# Side-chain substitutions in an antibody Fv against a DUF1858 protein

The target is a DUF1858 domain-containing protein from Myxococcota.

Target sequence: MRDGPDLGLRRVPTEALQTMLRQLHRGQLACPITPVALAGLGLQDLSESIMNGLRGLDAAGVRAVLVAVLGERTPR

Starting Fv, numbered sequentially along each chain: VH: QVQLVESGGGVAQPGRSLRLSCAASGFTFSDYDMHWVRQAPGKGLEWVAGINSEGSKKYYTDSVKGRFTISRDNSRSTLYLDINSLRAEDTAVYYCARDGVFGEDGDSGLWGLGTLVTVSS VL: DIQVTQSPSSLSAFVGDRVTITCRASQGIYSIFNWYQQKPGRAPKLLISSASYRARGVPSRFTASGSGTHFTLTISSLQPEDFATYYCQQEQFFSGSAFGGGTKVDIK

Modelled complex:
């Protein structure tokens, strides 16, 4: 059982999420996300955790999840 | 027409200062991160400085830190580079460049034609 | 600090040849690699962004691949208009950018 709906992304550094969101805004991050695309950003060591949180999502789904997770981390 | 036009180059003595300007037209300037890149005569490209779209984050290559200041005025669609304490090795063509954009255009490589700075003793 | 090493520094080739240019960086997390073409007296032109996304109007004979710290540009069949100097660039999203030293591709 997972401890929450985005457990894999909870352990992903903020900088990795920001990197993905930036490339998504540029139209330079294919969705659904693949390990090859993550390796292109230097994120291969985080690939399992990222895939657990984002597997199968289209671009809108990936954006929504990234924005939500980053929003929870932002100081008030 | 989408373009970037640099100005403010010229001949200067070591130790003096110059301000380079880059006028943007044909696109929403405030949506883009911007950069200065220079090229000494007969040499390769050197990234000099970058600034995010809001102007709140600024980055510099080590050789210019403390001497160069990048800035922008989004209301005037203009990017600046203030070059202080000029050195002979600052002699170069200075390009302003727009970072990548959203959408199908895919044009992340918009550059000006450059402005020449010559530092001579 | 960002260090990008590009090789070779120059090469001579015939029209129709396949050429490969290589760049390496000292670190490769939170970053992308871009490729530029520059002809004498002209501003650089973006060819490929983020390892594999060709810019508008760039022919399919230009391809790039790589990950992290090691990237290549390949021109599969060199054309007369491809004789130029090529630069790679690493963008590190939280610290800045650096260009490789360039590769001059000359007509043989």
């Amino acid at each position: 059982m997972r401890d929450g709906p985005d457990l894999g992304l909870r352990r992903v550094p903020t900088e990795a999420l920001q990197t993905m969101l930036r490339q998504l805004h540029r139209g330079q991050l294919a969705c659904p996300i693949t390990p090859v695309a993550l390796a292109g950003l230097g994120l291969q060591d985080l690939s399992e955790s990222i895939m657990n949180g984002l597997r199968g999502l289209d671009a809108a789904g990936v954006r929504a999840v990234l924005v939500a997770v980053l929003g929870e981390r932002t100081p008030r | 027409q989408v373009q970037l036009v640099e100005s403010g180059g010229g001949v200067a003595q070591p130790g003096r200062s110059l301000r380079l300007s880059c006028a943007a037209s044909g696109f929403t300037f405030s949506d883009y991160d911007m950069h200065w890149v220079r090229q000494a005569p007969g040499k390769g490209l050197e990234w000099v400085a970058g600034i995010n779209s809001e102007g709140s984050k600024k980055y510099y290559t080590d050789s210019v830190k403390g001497r160069f200041t990048i800035s922008r005025d989004n209301s005037r669609s203009t990017l600046y580079l203030d070059i202080n304490s000029l050195r002979a090795e600052d002699t170069a063509v200075y390009y302003c460049a727009r970072d990548g954009v959203f959408g199908e255009d895919g044009d992340s490589g918009l550059w000006g034609l450059g402005t020449l700075v010559t530092v001579s003793s | 600090d960002i260090q990008v090493t590009q090789s070779p520094s120059s090469l001579s080739a015939f029209v129709g040849d396949r050429v490969t240019i290589t760049c390496r960086a000292s670190q490769g997390i939170y970053s992308i690699f871009n490729w530029y073409q520059q002809k004498p007296g002209r501003a650089p032109k973006l060819l490929i962004s983020s390892a594999s996304y060709r810019a508008r109007g760039v022919p399919s004979r230009f391809t790039a691949s790589g990950s992290g710290t090691h990237f290549t540009l390949t021109i599969s069949s060199l054309q007369p208009e491809d004789f130029a100097t090529y630069y790679c660039q690493q963008e590190q999203f939280f610290s800045g950018s650096a260009f490789g030293g360039g590769t001059k591709v000359d007509i043989k």

All structures and binding outcomes here are predictions from a computational model, and none has been measured.

## 1. VH D33E

The first design makes the substitution D33E in VH CDR-H1, and predicted affinity is essentially unchanged. Aspartate only grazes target R22, whereas glutamate, one methylene longer, reaches it to form a salt bridge. The new ion pair brings no evident benefit by itself, so the starting Fv remains the incumbent, the best design so far.

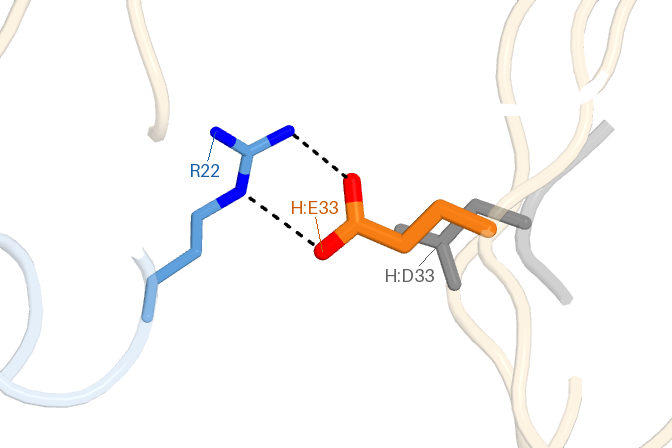
VH D33E beside target R22, with the old side chain gray, the new one orange and target residues blue. These views use one predicted model apiece and draw its polar contacts as dashes; only those that persist from model to model count as bonds in the text.

## 2. VH D33E, G100Y, V101Q, F102N

VH D33E returns with G100Y, V101Q and F102N in CDR-H3. Predicted affinity rises, and this design becomes the incumbent.

VH E33 again pairs with target R22. Where glycine scarcely met target R26, VH Y100 lies against that arginine and hydrogen-bonds to it and to target Q28. VH Q101 stays peripheral, while N102 gives up the phenylalanine's packing against target H25. The tyrosine is a plausible contributor, but the loop substitutions are not tested separately.

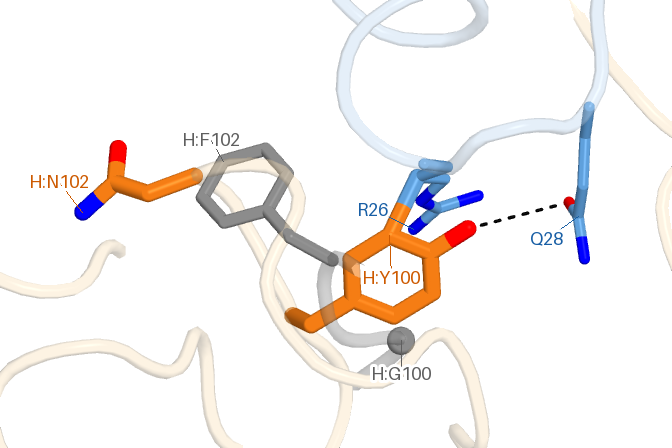
VH F102N and G100Y near target R26 and Q28, with the old binder laid onto the new pose.

## 3. VH D31H, D99V; VL F93T

With VH D31H and D99V and VL F93T, the Fv is far less likely to bind, by the model. In the incumbent, VH D31 has no stable target contact, VH D99 forms salt bridges with target R22 and R26, and VL F93 in CDR-L3 covers target T19, R22 and Q23. The variant cannot be placed reliably, leaving its contacts and the responsible substitution unknown.

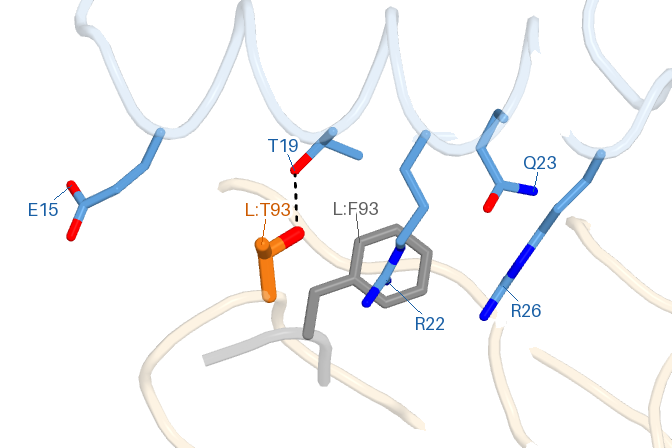
VL F93T with target T19, R22 and Q23.

## 4. VH E33I, D99R, Y100G; VL Y53R

Combining VH E33I, D99R and Y100G with VL Y53R is expected to reduce affinity sharply. Acidic partners of target R22 and R26 disappear, as does the VH Y100 ring. Also removed is VL Y53 in CDR-L2, which rests on target Q28 and hydrogen-bonds to the backbone of target A30. No dependable pose emerges, though repulsion between the added arginines and the target's own is a reasonable suspicion.

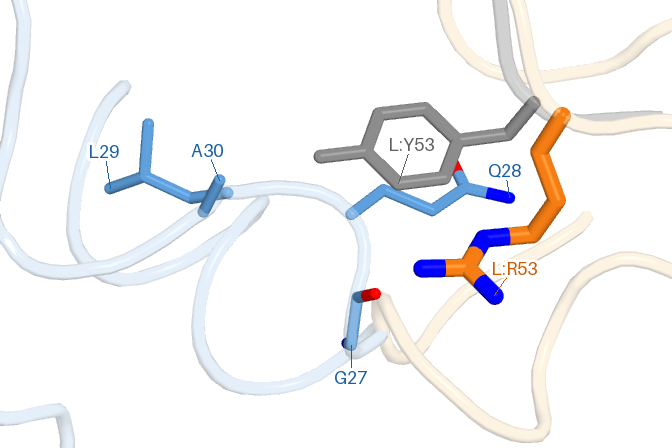
VL Y53R near target Q28 and A30, with the variant laid onto the incumbent's pose.

## 5. VH D99G, Y100F; VL S49I, S50R

This design carries VH D99G and Y100F with VL S49I and S50R. Predicted affinity falls steeply. The VH changes delete a carboxylate and a hydroxyl near target R26. In VL, framework S49 hydrogen-bonds to target Q28, and S50 in CDR-L2 to target Q23. Much bulkier replacements may crowd these glutamines, but the model gives no clear arrangement to confirm it.

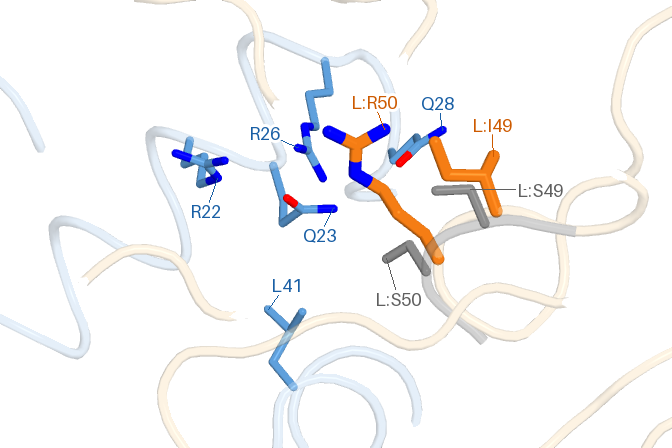
VL S50R and S49I near target Q23 and Q28, superposed on the incumbent's pose.

## 6. VL I29S

VL I29S, alone in CDR-L1, makes binding much less likely in the model. The isoleucine only brushes target L41, G42 and L43, so direct contacts do not explain why the variant lacks a credible pose. A hydrophobic residue here commonly anchors the antibody loop, and serine may leave neighbouring VL Y30 poorly supported.

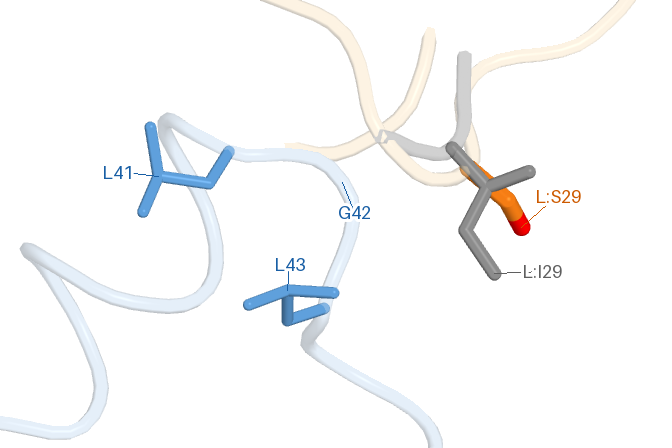
VL I29S with target L41, G42 and L43.

## 7. VH D99V, Y100W; VL Y30F, F93Y

VH D99V and Y100W accompany VL Y30F and F93Y, and a large loss of affinity is predicted. In the incumbent, VL Y30 lies against target E15, A16 and L43, with a main-chain hydrogen bond to target L41. The aromatic exchanges look conservative, yet each alters size or hydrogen bonding at the interface, while VH D99V removes a charge. Without a trustworthy pose, their effects remain entangled.

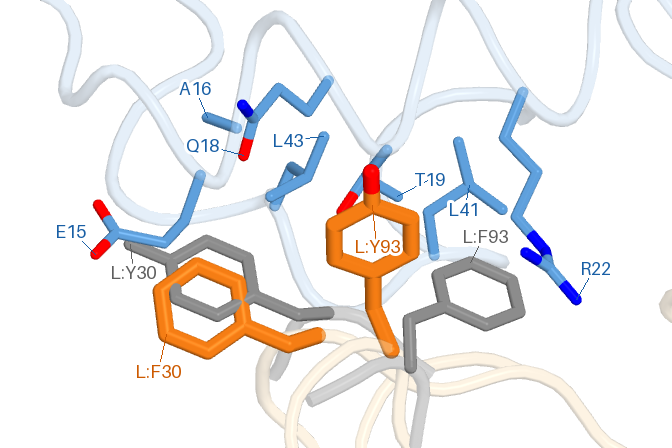
VL F93Y and Y30F near target E15, T19, R22 and L43, superposed on the incumbent's pose.

## 8. VH E104L; VL Y30V, F93S

Together, VH E104L and VL Y30V and F93S are expected to reduce affinity greatly. VH E104 has no lasting contact with the target, but the VL rings cover its helical surface from E15 to Q23. Shrinking both at once may sacrifice too much packing, although the variant's placement is too uncertain to tell.

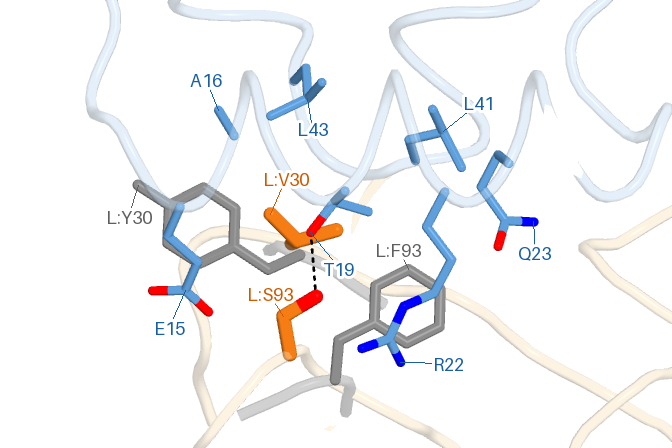
VL Y30V and F93S with target A16, T19, Q23 and L43.

## 9. VL Y30I, S50H, E91Q, F94V

The substitutions are Y30I, S50H, E91Q and F94V, all in VL, and modelled affinity drops far below the incumbent's. VL E91 loses the charge that pairs with target R26, and F94 loses the ring that meets target E15 and Q18. The tyrosine beside target L43 and the serine bonded to target Q23 also go. The complex is not confidently modelled, and no single cause can be assigned.

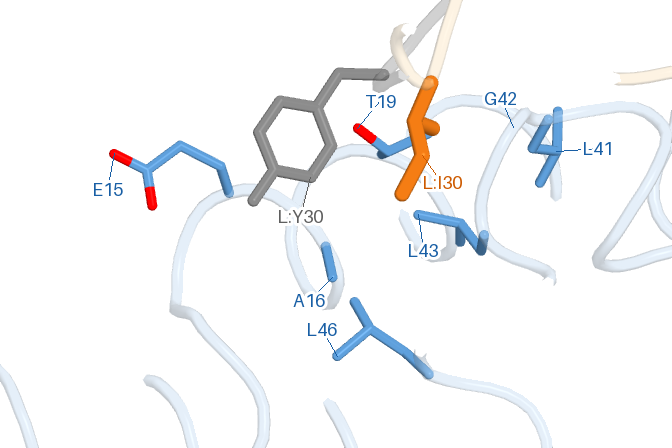
VL Y30I near target E15, A16 and L43, superposed on the incumbent's pose.

## 10. VH D99V; VL Q92H, F93T

VH D99V with VL Q92H and F93T is expected to enhance affinity, and all three pass into the new incumbent.

VH V99 trades salt bridges to target R22 and R26 for packing against R26, which gains VH E33 as an ionic partner. VL T93 loses the phenylalanine's contact with target Q23 but still meets T19 and R22, adding a hydrogen bond to T19. VL H92 lightly touches target R22, where glutamine made no stable contact, and VH N102 gains a hydrogen bond to the backbone of target G27.

Design 3 shares the valine and threonine, so context matters: adding VL Q92H, omitting VH D31H, or both, reverses the outcome. The histidine's faint contact does not explain why.

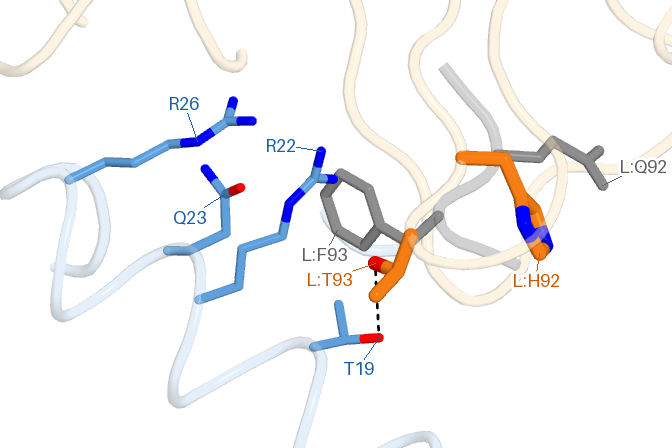
VL F93T and Q92H with target T19, R22, Q23 and R26.

## 11. VL S50N

With VL S50N in CDR-L2, predicted affinity rises, and the substitution is carried forward. Serine hydrogen-bonds to target Q23 and rests against Q28, whereas asparagine bonds to the Q28 backbone. The longer amide may benefit from reaching a partner less mobile than a glutamine side chain.

Elsewhere, the VH Y100 backbone gains a hydrogen bond to target R26, while VH E33 loses its bridge to R26 and VL G68 its main-chain bond to target A39. The benefit may therefore involve a wider adjustment.

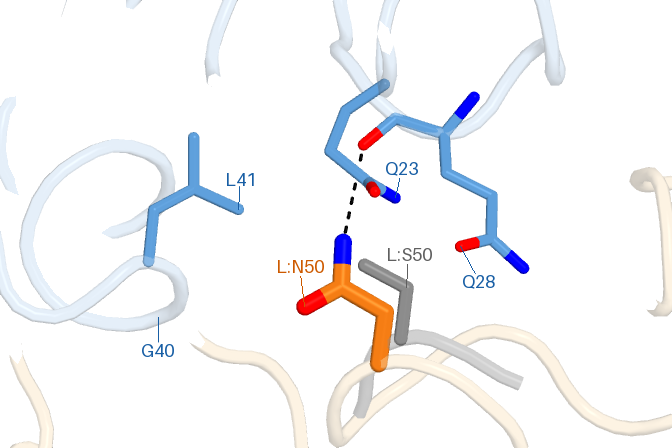
VL S50N with target Q23, Q28, G40 and L41.

## 12. VH Y100E

VH Y100E in CDR-H3 leaves the Fv less likely to bind, by the model. The residue's backbone hydrogen bond moves from target R26 to Q28, and the new carboxylate forms no salt bridge. Placing an acid near an arginine is apparently insufficient when the geometry does not bring them together.

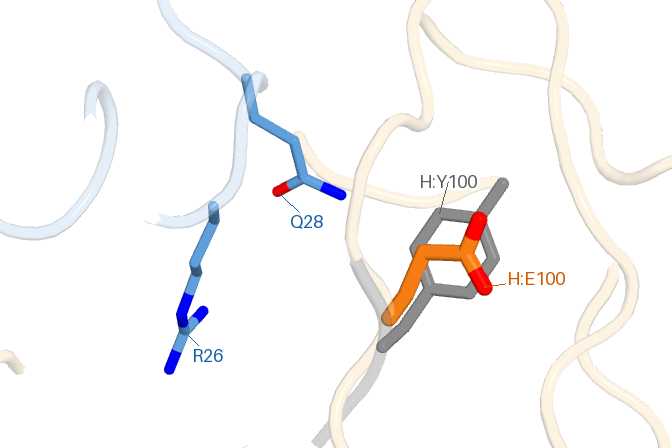
VH Y100E with target R26 and Q28.

## 13. VH V99D, Y100S; VL E91Q

This design combines VH V99D and Y100S with VL E91Q, and predicted affinity falls. VH D99 regains a salt bridge with target R26, and VH S100 hydrogen-bonds to R26 and, through its backbone, to target Q28. However, VL Q91 hardly engages target R22 and R26, both of which the glutamate bridged, and VL T93 slips off R22. The restored VH acid may be a poor replacement for the VL one, though neither change is isolated.

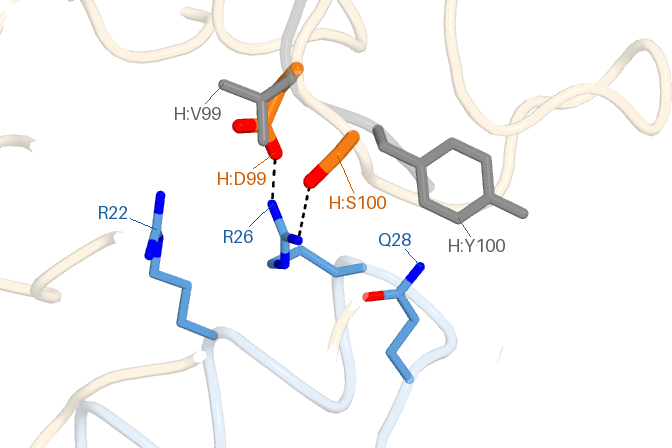
VH Y100S and V99D with target R22, R26 and Q28.

## 14. VL Y30R

On its own, VL Y30R in CDR-L1 is expected to reduce affinity severely. Tyrosine spreads across target E15, A16, T19 and L43. Arginine retains only L43 among these, shifts the main-chain hydrogen bond from target L41 to G42, and forms a salt bridge with target D45.

VL I32 also leaves target Q23, and VH Y100 loses its bond to target R26. New polar contacts elsewhere do not compensate, suggesting that the tyrosine helps seat the whole Fv.

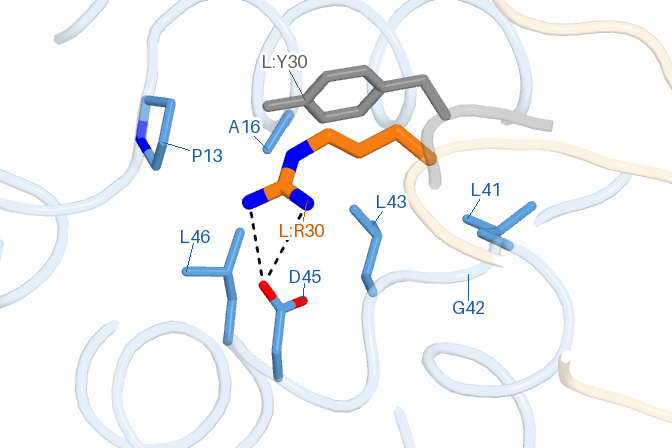
VL Y30R with target A16, L41, G42, L43 and D45.

## 15. VH Y100H, N102T; VL Y30N

After VH Y100H and N102T and VL Y30N, the model finds binding far less likely. In the incumbent, VH Y100 and N102 hold target R26 and G27 through hydrogen bonds involving backbone atoms. Branched threonine could disturb that loop geometry, and asparagine cannot match the broad surface of VL Y30. Both explanations are tentative because the variant has no reliable pose.

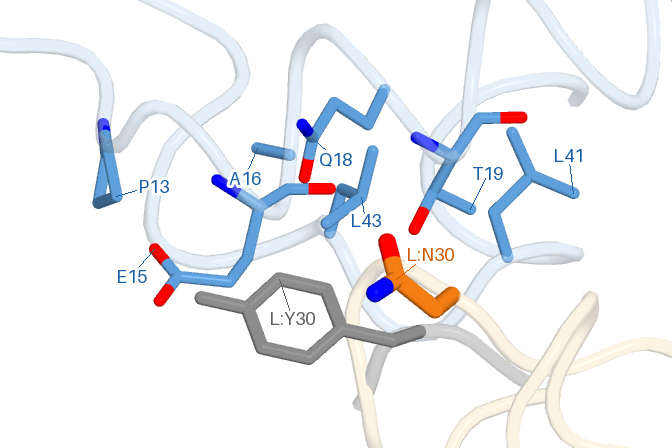
VL Y30N near target E15, A16, T19 and L43, superposed on the incumbent's pose.

## 16. VH E33N; VL S31Q, E91D

VH E33N joins VL S31Q and E91D, and predicted affinity plunges. One acidic partner of target R22 is neutralized, and the other, which also serves target R26, is shortened. VL S31, whose backbone bonds to that of target L41, becomes bulkier. Poorer charge pairing is a plausible cause, but the new contacts cannot be established.

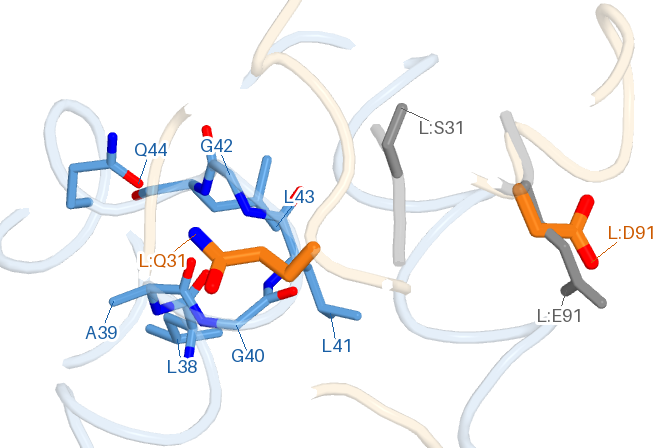
VL S31Q and E91D with target G40, L41 and G42, superposed on the incumbent's pose.

## 17. VL Y30F, Y53D, F94Y

VL Y30F, Y53D and F94Y bring a large fall in expected affinity. VL F30 still meets target E15, A16 and L43, but loses T19 and the main-chain bond to L41. VL D53 abandons the packing against target Q28, and VL Y94 lies on target R22 instead of E15 and Q18. Each site gives up an existing contact, so the missing hydroxyl at VL position 30 cannot take sole blame.

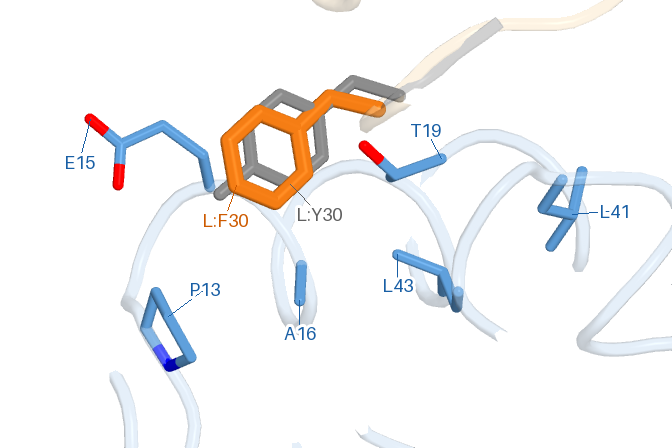
VL Y30F with target E15, A16, T19, L41 and L43.

## 18. VH N102F; VL S31A, I32L, N50S

The reversions VH N102F and VL N50S come with VL S31A and I32L. By the model, this Fv is much less likely to bind. It lacks the asparagines that bond to the backbone of target G27 and Q28, and alters the CDR-L1 residues beside target L41 and Q23. Losing those amides may matter, but no convincing pose is available to show it.

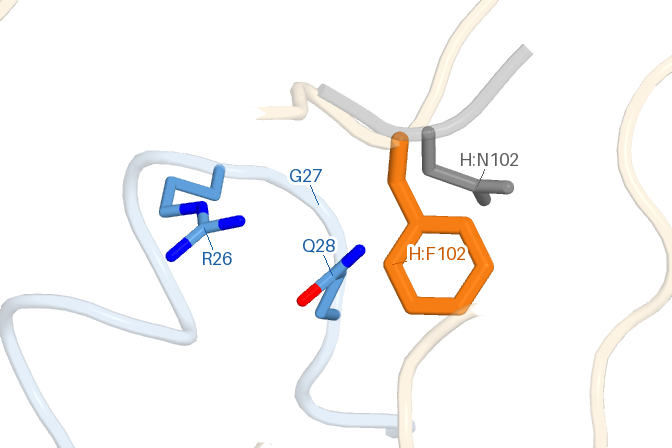
VH N102F near target R26, G27 and Q28, superposed on the incumbent's pose.

## What the predictions favor

Design 11 is the best overall, carrying VH D33E, D99V, G100Y, V101Q and F102N with VL S50N, Q92H and F93T. Its predicted affinity is far above that of the starting Fv, and its interface is modelled with moderate confidence.

Final sequence: VH: QVQLVESGGGVAQPGRSLRLSCAASGFTFSDYEMHWVRQAPGKGLEWVAGINSEGSKKYYTDSVKGRFTISRDNSRSTLYLDINSLRAEDTAVYYCARVYQNGEDGDSGLWGLGTLVTVSS VL: DIQVTQSPSSLSAFVGDRVTITCRASQGIYSIFNWYQQKPGRAPKLLISNASYRARGVPSRFTASGSGTHFTLTISSLQPEDFATYYCQQEHTFSGSAFGGGTKVDIK

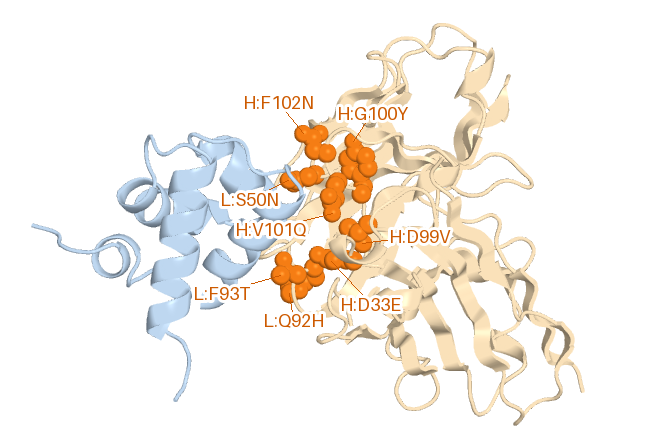
The final complex, with the target pale blue, the binder pale orange and side chains that differ from the start as orange spheres.

Around target R22 and R26, the predictions favor glutamates at VL 91 and VH 33, with VH V99 and Q101 packing against R26. Along target R26 to Q28, they favor tyrosine at VH 100 and asparagines that reach the target backbone from VH 102 and VL 50, supported by VL S49 and Y53. Of the retained substitutions, only VL S50N shows a benefit in isolation.

On the surface formed by target E15, A16, T19 and L43, the preferred residue is tyrosine at VL 30, since every design replacing it fares far worse. VL F94 supplies another ring against target E15 and Q18, while the small, polar VL T93 suits target T19 in some sequence contexts.

The predictions disfavor serine at VL 29, arginine at VL 30 and glutamate at VH 100. On weaker evidence from combined substitutions, they also discourage neutralizing or shortening VL E91. An added salt bridge is not expected to repay the loss of well-fitted aromatic packing and the backbone hydrogen bonds around it.